# Substitutions in a minibinder against a Mesonia DUF1697 protein

The target, a DUF1697 domain-containing protein from Mesonia: MNTYIILLRGINVGGKHKVSMKEVKTLLEQSTYKNVITLLNSGNVIFNAKEQGISVLENNLSELLEHHFSFPIPVIALSARSLQQMIEENTFQKEEIHKDIRLYVSFTKEEIQNKTELQLLEDESFKIIKSTSNQIFSMVDLSKGKTTKAMEKLGKLYKKKITTRNWNTLERIYKKLETL

The starting binder, 76 residues long: MKITEKEYKLFKKVYLEAAEDYDTIDNPGVFKDPDKAFETVLFVYADETGLSEKTINRRRKKYKEMFEEILKELKQ

The predicted pose of the binder on its target:
């Protein structure tokens, strides 16, 4: 049994795509997943399952959720080890952080092929600090402009194959993993 | 219908958590649009309290007033 995290995309926003976290927990526990814990209503879920490929896990869970809730729910999965390594590396450690700074990690389903295209999205308010094969670490300075234009371009580039969380949420998941 | 201090504190807590939780590029402008922010917060409140959709809809005006009061308070 390994520990995994999934991040659900686009649920409970603006009165649409309503997904109860209690219902998600029950649904997964009625299947092959064990010790299911949900965090926040944006859809962050920790659970145990037999060792399997990340893409297989993502596809199986997306199908299970869509069958139950009757609309597509894209799923990004991580092993607990991958999340722990990401937090412990602490990419943002050297950055100057003030009240108008926002930190994000975006997870792609497919390997990032064109890092130059990502750099073209940068502007005064939006910087890409680091990218890996499937993770984009970004920083927004709200004092220098609106975040939505540059970030909308990022979303259009990857469509529904990217899911983003703020760093604070990922740290809350990390802290929860430490108690297990 | 009167707003109790206990209900107000819980609704405000839900507002603050949702505002942080949905502060991502996947949800651009959700909390800049008061109507979308209200609907997001109301669903989270309903899920946490276990109140039925029928009850939530019946009390919608009360929750909207609480939401607007929270926005005023946070601007102070």
């Amino acid at each position: 049994m390994n520990t995994y995290i999934i991040l659900l995309r686009g649920i409970n926003v603006g009165g649409k795509h309503k997904v109860s976290m209690k219902e998600v927990k029950t649904l997964l526990e009625q299947s092959t997943y064990k010790n299911v814990i949900t965090l926040l209503n944006s859809g962050n879920v920790i659970f145990n399952a037999k060792e399997q490929g990340i893409s297989v896990l993502e596809n199986n869970l997306s199908e299970l959720l869509e069958h139950h809730f009757s609309f597509p729910i894209p799923v990004i999965a991580l092993s607990a080890r991958s999340l722990q390594q990401m937090i412990e590396e602490n990419t943002f450690q050297k950055e100057e952080i003030h009240k108008d700074i926002r930190l994000y990690v975006s997870f792609t389903k497919e390997e990032i092929q064109n890092k130059t295209e990502l750099q073209l999205l940068e502007d005064e308010s939006f910087k890409i600090i680091k990218s890996t094969s499937n993770q984009i670490f970004s920083m927004v300075d709200l004092s220098k402009g609106k975040t939505t234009k540059a970030m909308e371009k990022l979303g259009k580039l990857y469509k529904k194959k990217i899911t983003t969380r703020n760093w604070n949420t990922l740290e809350r998941i990390y802290k929860k993993l430490e108690t297990l | 219908m009167k707003i109790t201090e206990k209900e107000y504190k819980l609704f405000k807590k839900v507002y603050l958590e949702a505002a942080e939780d949905y502060d991502t590029i996947d949800n651009p402008g959700v909390f800049k649009d008061p109507d979308k922010a209200f609907e997001t917060v109301l669903f989270v409140y309903a899920d946490e309290t276990g109140l039925s959709e029928k009850t939530i809809n019946r009390r919608r005006k009360k929750y909207k007033e609480m939401f607007e009061e929270i926005l005023k308070e946070l601007k102070q």

The binder lies across a site rich in loops. Its first helix meets target L40, N41, S42, N166 and N168. The following loop runs over target strand residues Y104 and T164 and reaches helical M151 and L154, while the second helix rests against the target loop around N12, G14 and S20.

All structures here are modeled, so every binding effect is a prediction rather than a measurement. Each mutant is built on the baseline, the best design up to that point.

## D21→S/D47→Q

With D21→S/D47→Q, the binder is predicted to hold the target more loosely. In helix 1, D21 hydrogen-bonds to target S42 and the N41 and S42 backbone, whereas the shorter serine only grazes the site. In helix 2, glutamine keeps the hold of D47 on target S20 but loses its bonds to M21, K22 and N41. Either loss could be responsible, and neither substitution is kept.

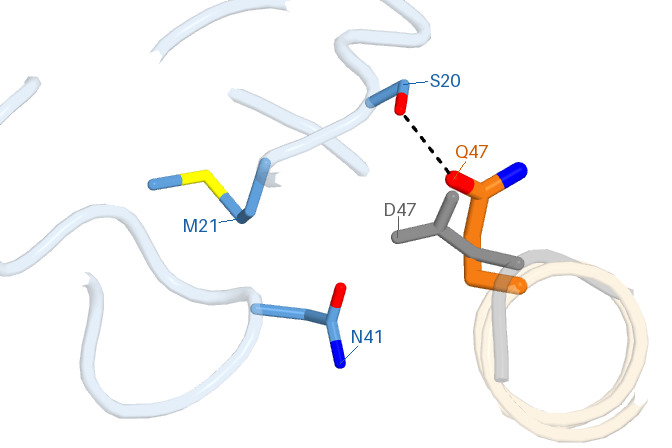
D47→Q beside target S20, M21 and N41, with the old side chain gray, the new one orange and target residues blue. In every panel, a dashed line is a polar contact in that particular model; only those that persist from model to model count as bonds in the text.

## D23→E

Relative to the baseline, D23→E leaves the modeled association about the same. This loop position keeps its backbone hydrogen bond to target Y104 but gives up the side-chain bond to Y104 and the salt bridge with target R102. Those side-chain contacts appear dispensable here. The baseline retains D23.

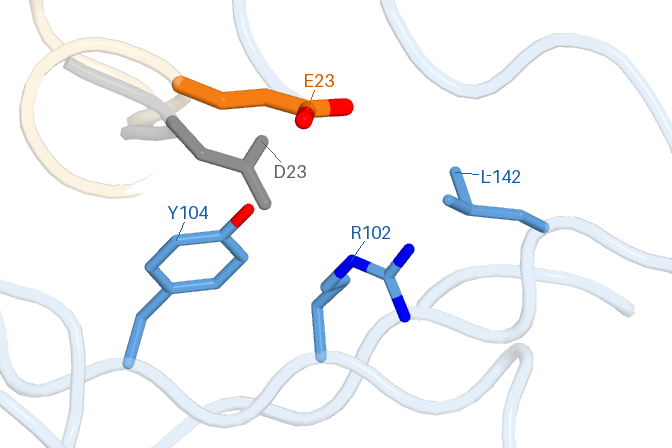
D23→E with target R102, Y104 and L142.

## F43→Y

F43→Y weakens predicted binding. The helix 2 phenylalanine lies against target N12, K18 and V19. Tyrosine trades the V19 packing for hydrogen bonds to the target backbone at V19 and S20, while binder D47 loses its packing on target S20 and its bond to M21. The hydroxyl may cost more in displaced contacts than it earns, and F43 stays.

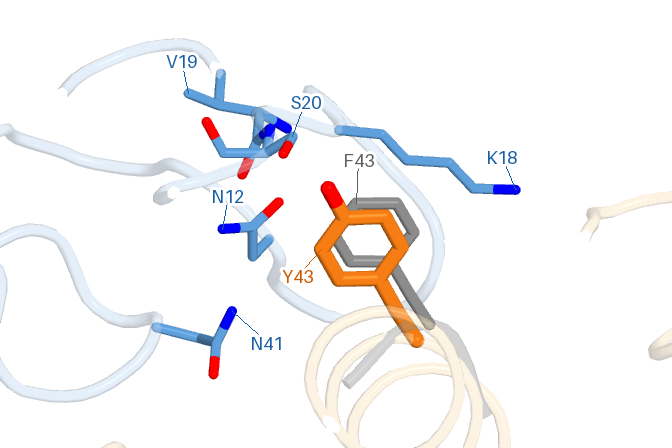
F43→Y with target N12, K18, V19, S20 and N41.

## D23→Q/E53→F

For D23→Q/E53→F, the prediction is a loss of affinity. Glutamine keeps only the backbone bond to target Y104, as glutamate did. In helix 3, E53 loses its salt bridge with target K18, and phenylalanine finds no lasting partner. That makes position 53 a suspect, though removing the charge at 23 could also matter. The pair is dropped.

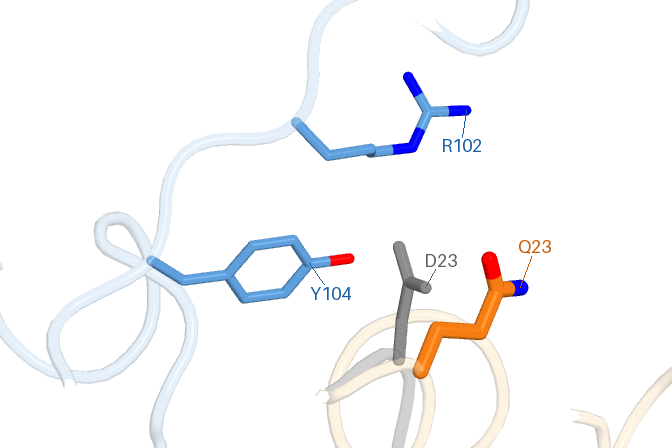
D23→Q with target R102 and Y104.

## E20→R/F43→H

Once E20→R/F43→H is introduced, the binder is expected to bind far more loosely. E20 in helix 1 hydrogen-bonds to target N168 and, through its backbone, N166. Arginine loses both and sits near target R102, where like charges probably repel. Histidine bonds to target N12 but gives up the phenylalanine's packing on K18 and V19. Both could contribute, and neither is kept.

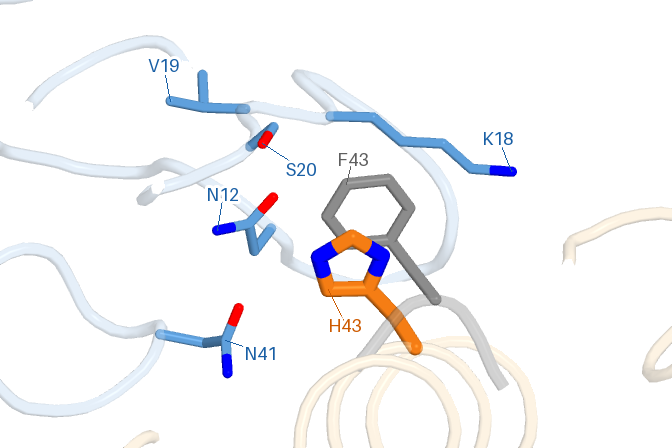
F43→H with target N12, K18, V19, S20 and N41.

## E48→M

Against the baseline, E48→M makes little difference to the predicted association. This helix 2 glutamate only brushes target K22 and N41. Methionine bonds to K22 through its backbone, which needs no particular side chain, so the position looks peripheral. E48 remains.

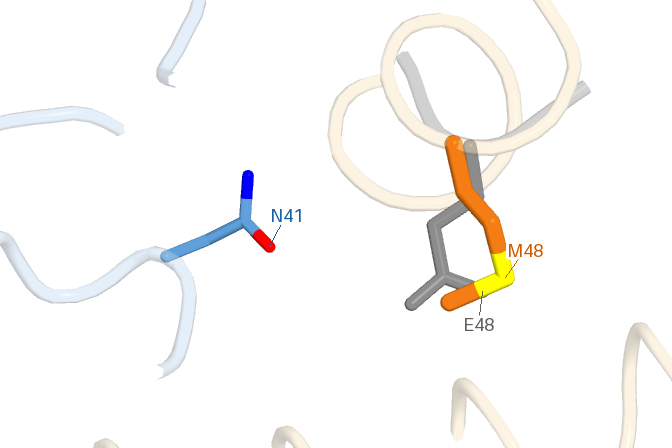
E48→M near target N41.

## N27→V

N27→V leaves modeled binding essentially unchanged. Valine turns this loop residue's glancing contact with target V13 into hydrophobic packing. Elsewhere, binder E17 gains a salt bridge with target R172, while binder D23 and D47 lose hydrogen bonds to target Y104 and N41, respectively. Gains and losses may cancel, and the valine is not adopted.

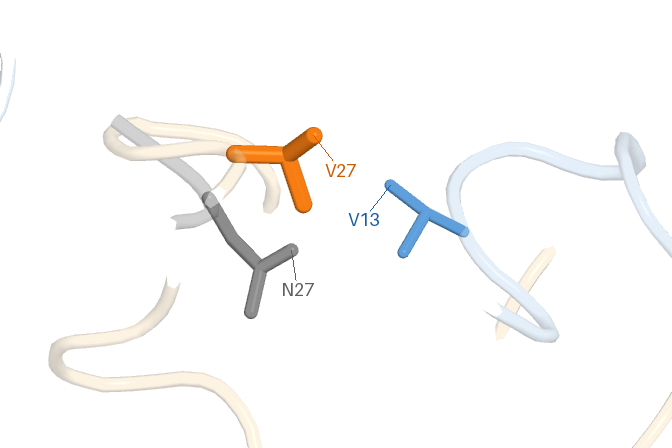
N27→V beside target V13.

## E20→D

For E20→D, the prediction is no real change in affinity. Aspartate reproduces the glutamate's bonds to target N166 and N168, suggesting that either length of acidic side chain suits this spot. The baseline keeps E20.

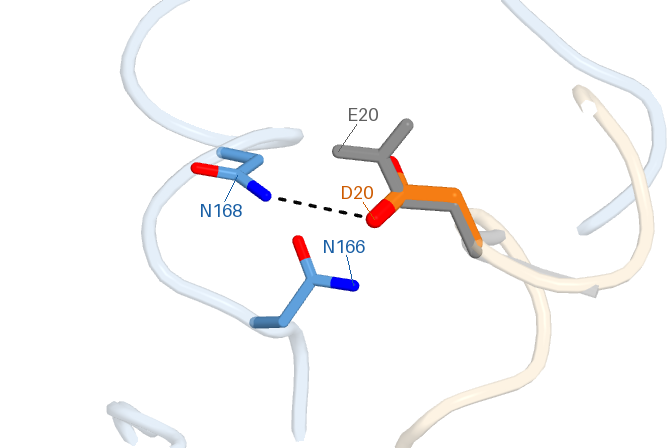
E20→D with target N166 and N168.

## I25→P

With I25→P in place, the binder is predicted to bind more tightly. In the loop, isoleucine packs against target M151, L154 and T164. Proline keeps M151 and T164 and exchanges L154 for Y104. Its ring suits an aromatic neighbor and restricts the backbone, so it may hold the loop in a shape that fits the site. This mutant becomes the baseline.

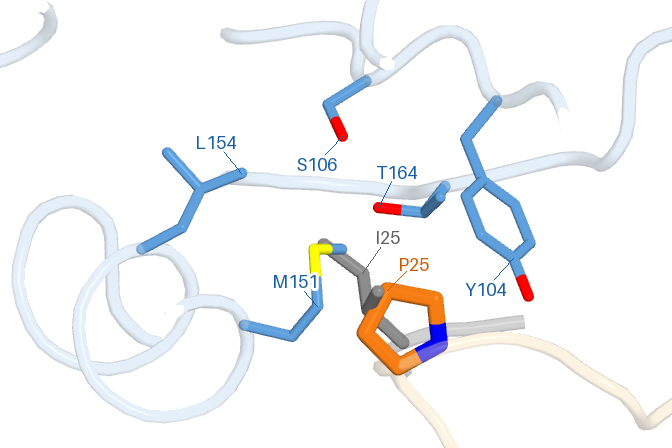
I25→P with target Y104, S106, M151, L154 and T164.

## T24→Y/D47→Q

Relative to the new baseline, T24→Y/D47→Q weakens the computed association. Tyrosine in the loop still contacts target Y104 but shifts from R165 to T164, and neighboring binder D26 loses a hydrogen bond to T164. Q47 again retains only target S20. The large ring may disturb the loop, but its effect cannot be separated from the losses at 47. Neither substitution carries forward.

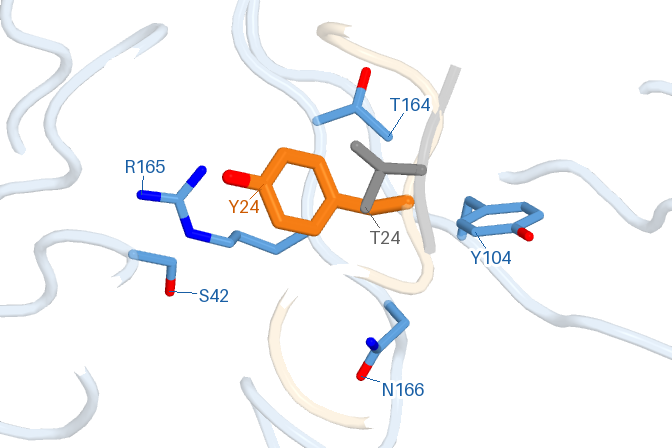
T24→Y with target S42, Y104, T164, R165 and N166.

## D23→E/D47→Q

D23→E/D47→Q strengthens predicted binding. E23 gives up the salt bridge to target R102 and keeps the backbone bond to Y104. Q47 now simply packs against target N41, without the aspartate's hydrogen bonds. Meanwhile the binder loop gains nonpolar contacts, P25 with target L154 and P28 with target M151.

A better-seated loop may outweigh the lost polar bonds. However, D23→E alone was neutral before P25 was present, and D47→Q previously appeared only in pairs predicted to bind less well, so neither can take the credit alone. Both enter the baseline.

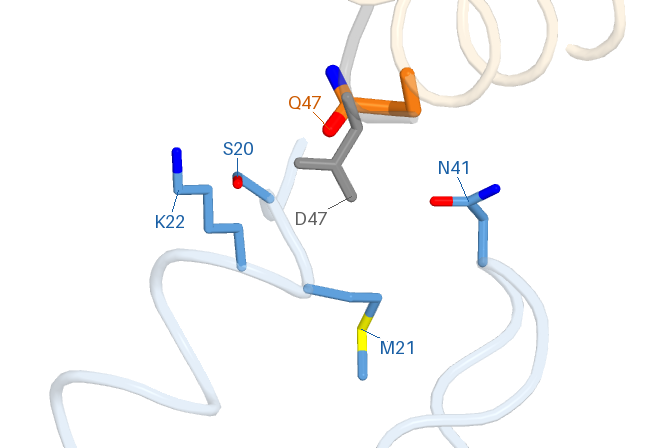
D47→Q with target S20, M21, K22 and N41.

## D21→S/E48→D

For D21→S/E48→D, the prediction is a large loss of affinity. Serine bonds to target N166 in place of the aspartate's partner, S42. Binder E20 leaves target N166 and N168 for R102 and Y104, and binder Y22 loses its bond to the target N12 backbone. Position 48 only skims target N41 either way. Both mutants containing S21 fare worse, which suggests that D21 helps position helix 1, although it is never tested alone. The baseline stands.

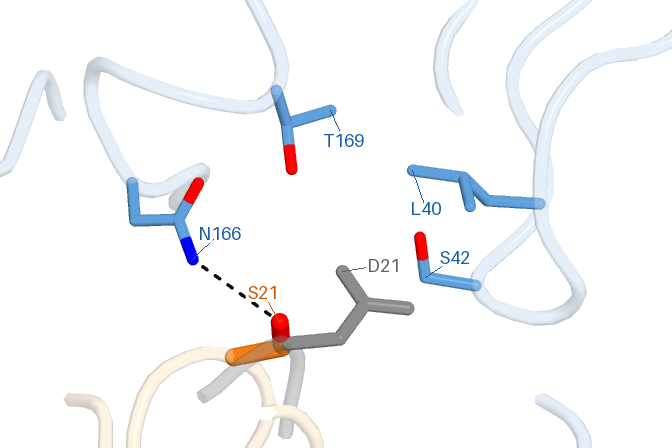
D21→S with target L40, S42, N166 and T169.

## T24→F/K36→R

Once T24→F/K36→R is made, the binder is expected to hold the target much more loosely. Phenylalanine contacts target Y104 and T164 just as threonine does, and arginine in helix 2 rests on target G14 just as lysine does. Binder P25 loses target L154, but other contacts are gained, so the contacts hardly explain so large a drop. Together with the tyrosine mutant, this hints that an aromatic ring fits poorly at 24. The pair is discarded.

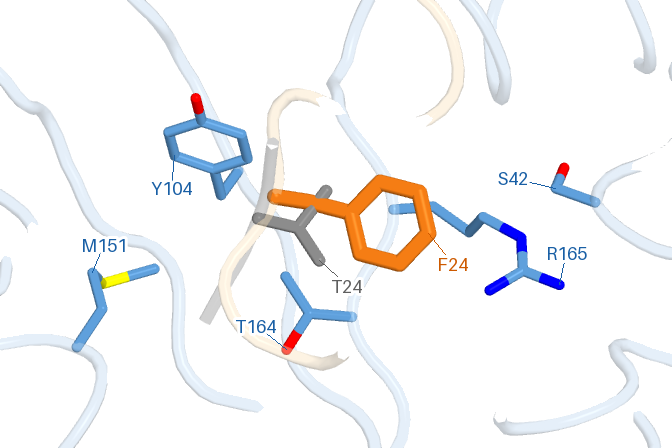
T24→F with target S42, Y104, M151, T164 and R165.

## P28→Y/K32→N

Compared with the baseline, P28→Y/K32→N weakens the modeled association. In the loop, P28 packs against target M151 and E152, while tyrosine keeps E152 and swaps M151 for T148. The shorter asparagine loses the hydrogen bond that K32 makes to target T148. Lost packing, lost reach or a floppier loop could each contribute, and P28 and K32 stay.

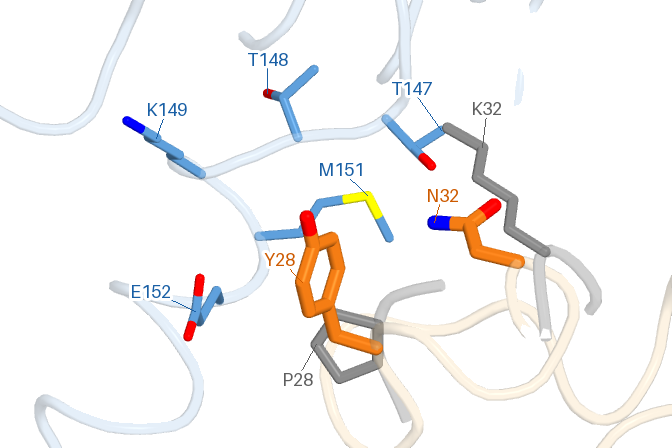
P28→Y/K32→N with target T147, T148, K149, M151 and E152.

## K2→I

K2→I leaves predicted binding much as it was. Neither side chain makes a persistent target contact from this position near the binder's N terminus, which probably explains the indifference. K2 is retained.

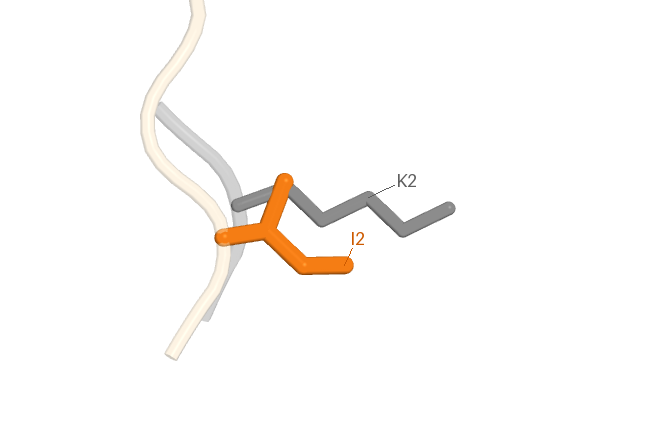
K2→I, with no target residue close enough to be drawn.

## F43→A

For F43→A, the prediction is reduced affinity. Removing the ring loses the packing against target N12 and K18, leaving only faint contact with N12 and N41. Helix 1 changes too: binder E20 trades target N166 and N168 for R102 and Y104, and binder D21 releases target S42. The ring may therefore help seat the binder as a whole, and F43 stays.

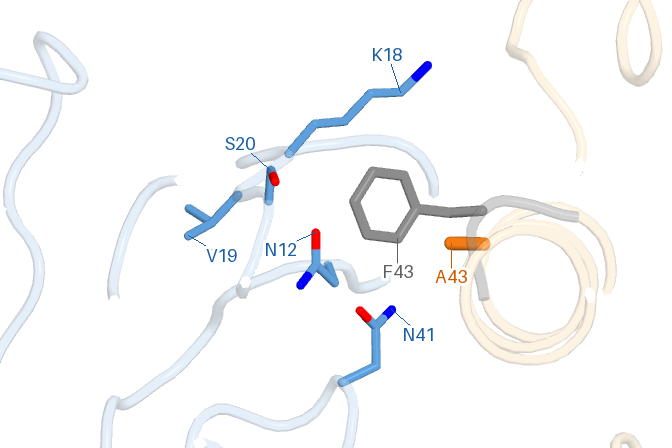
F43→A with target N12, K18, V19, S20 and N41.

## What this target wants

The best design carries D23→E/I25→P/D47→Q. It is predicted to bind far better than the starting binder, and its interface is modeled with confidence.

Its sequence: MKITEKEYKLFKKVYLEAAEDYETPDNPGVFKDPDKAFETVLFVYAQETGLSEKTINRRRKKYKEMFEEILKELKQ

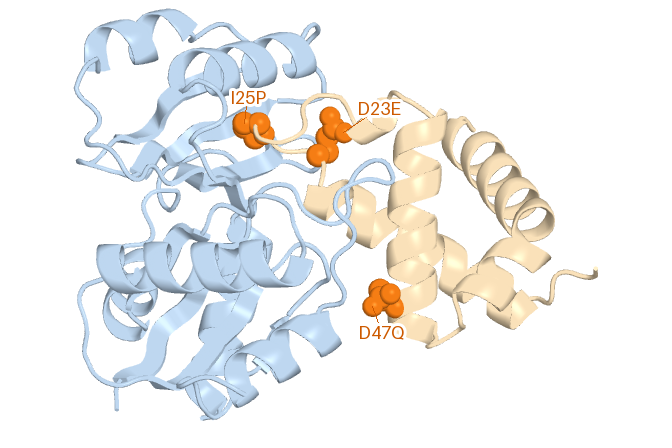
The final complex, with the target pale blue, the binder pale orange and the side chains that differ from the start as orange spheres.

The predictions favor a compact binder loop laid over target Y104, M151, L154 and T164. Proline at 25 is the only substitution that improves predicted binding by itself. Around it, the favored design has a small threonine at 24, D26 bonding to target T164, P28 against target M151 and K32 reaching target T148.

In helix 1, the models favor an acidic residue at 20 for target N168 and aspartate at 21 for target S42. Binder Y22, never varied, bonds to the target backbone at N12, N41 and S42. In helix 2, phenylalanine at 43 is preferred against target N12 and K18, with both tyrosine and alanine doing worse. E23 and Q47 are favored as a pair alongside P25, while positions 2, 27 and 48 each tolerate the substitution tested alone.

On the evidence of paired substitutions, the predictions also argue against a positive charge at 20 near target R102, serine at 21, an aromatic ring at 24 or 28, histidine at 43 and phenylalanine at 53. They give no reason to chase hydrogen bonds for their own sake, since at this site a well-seated loop appears able to make up for losing some.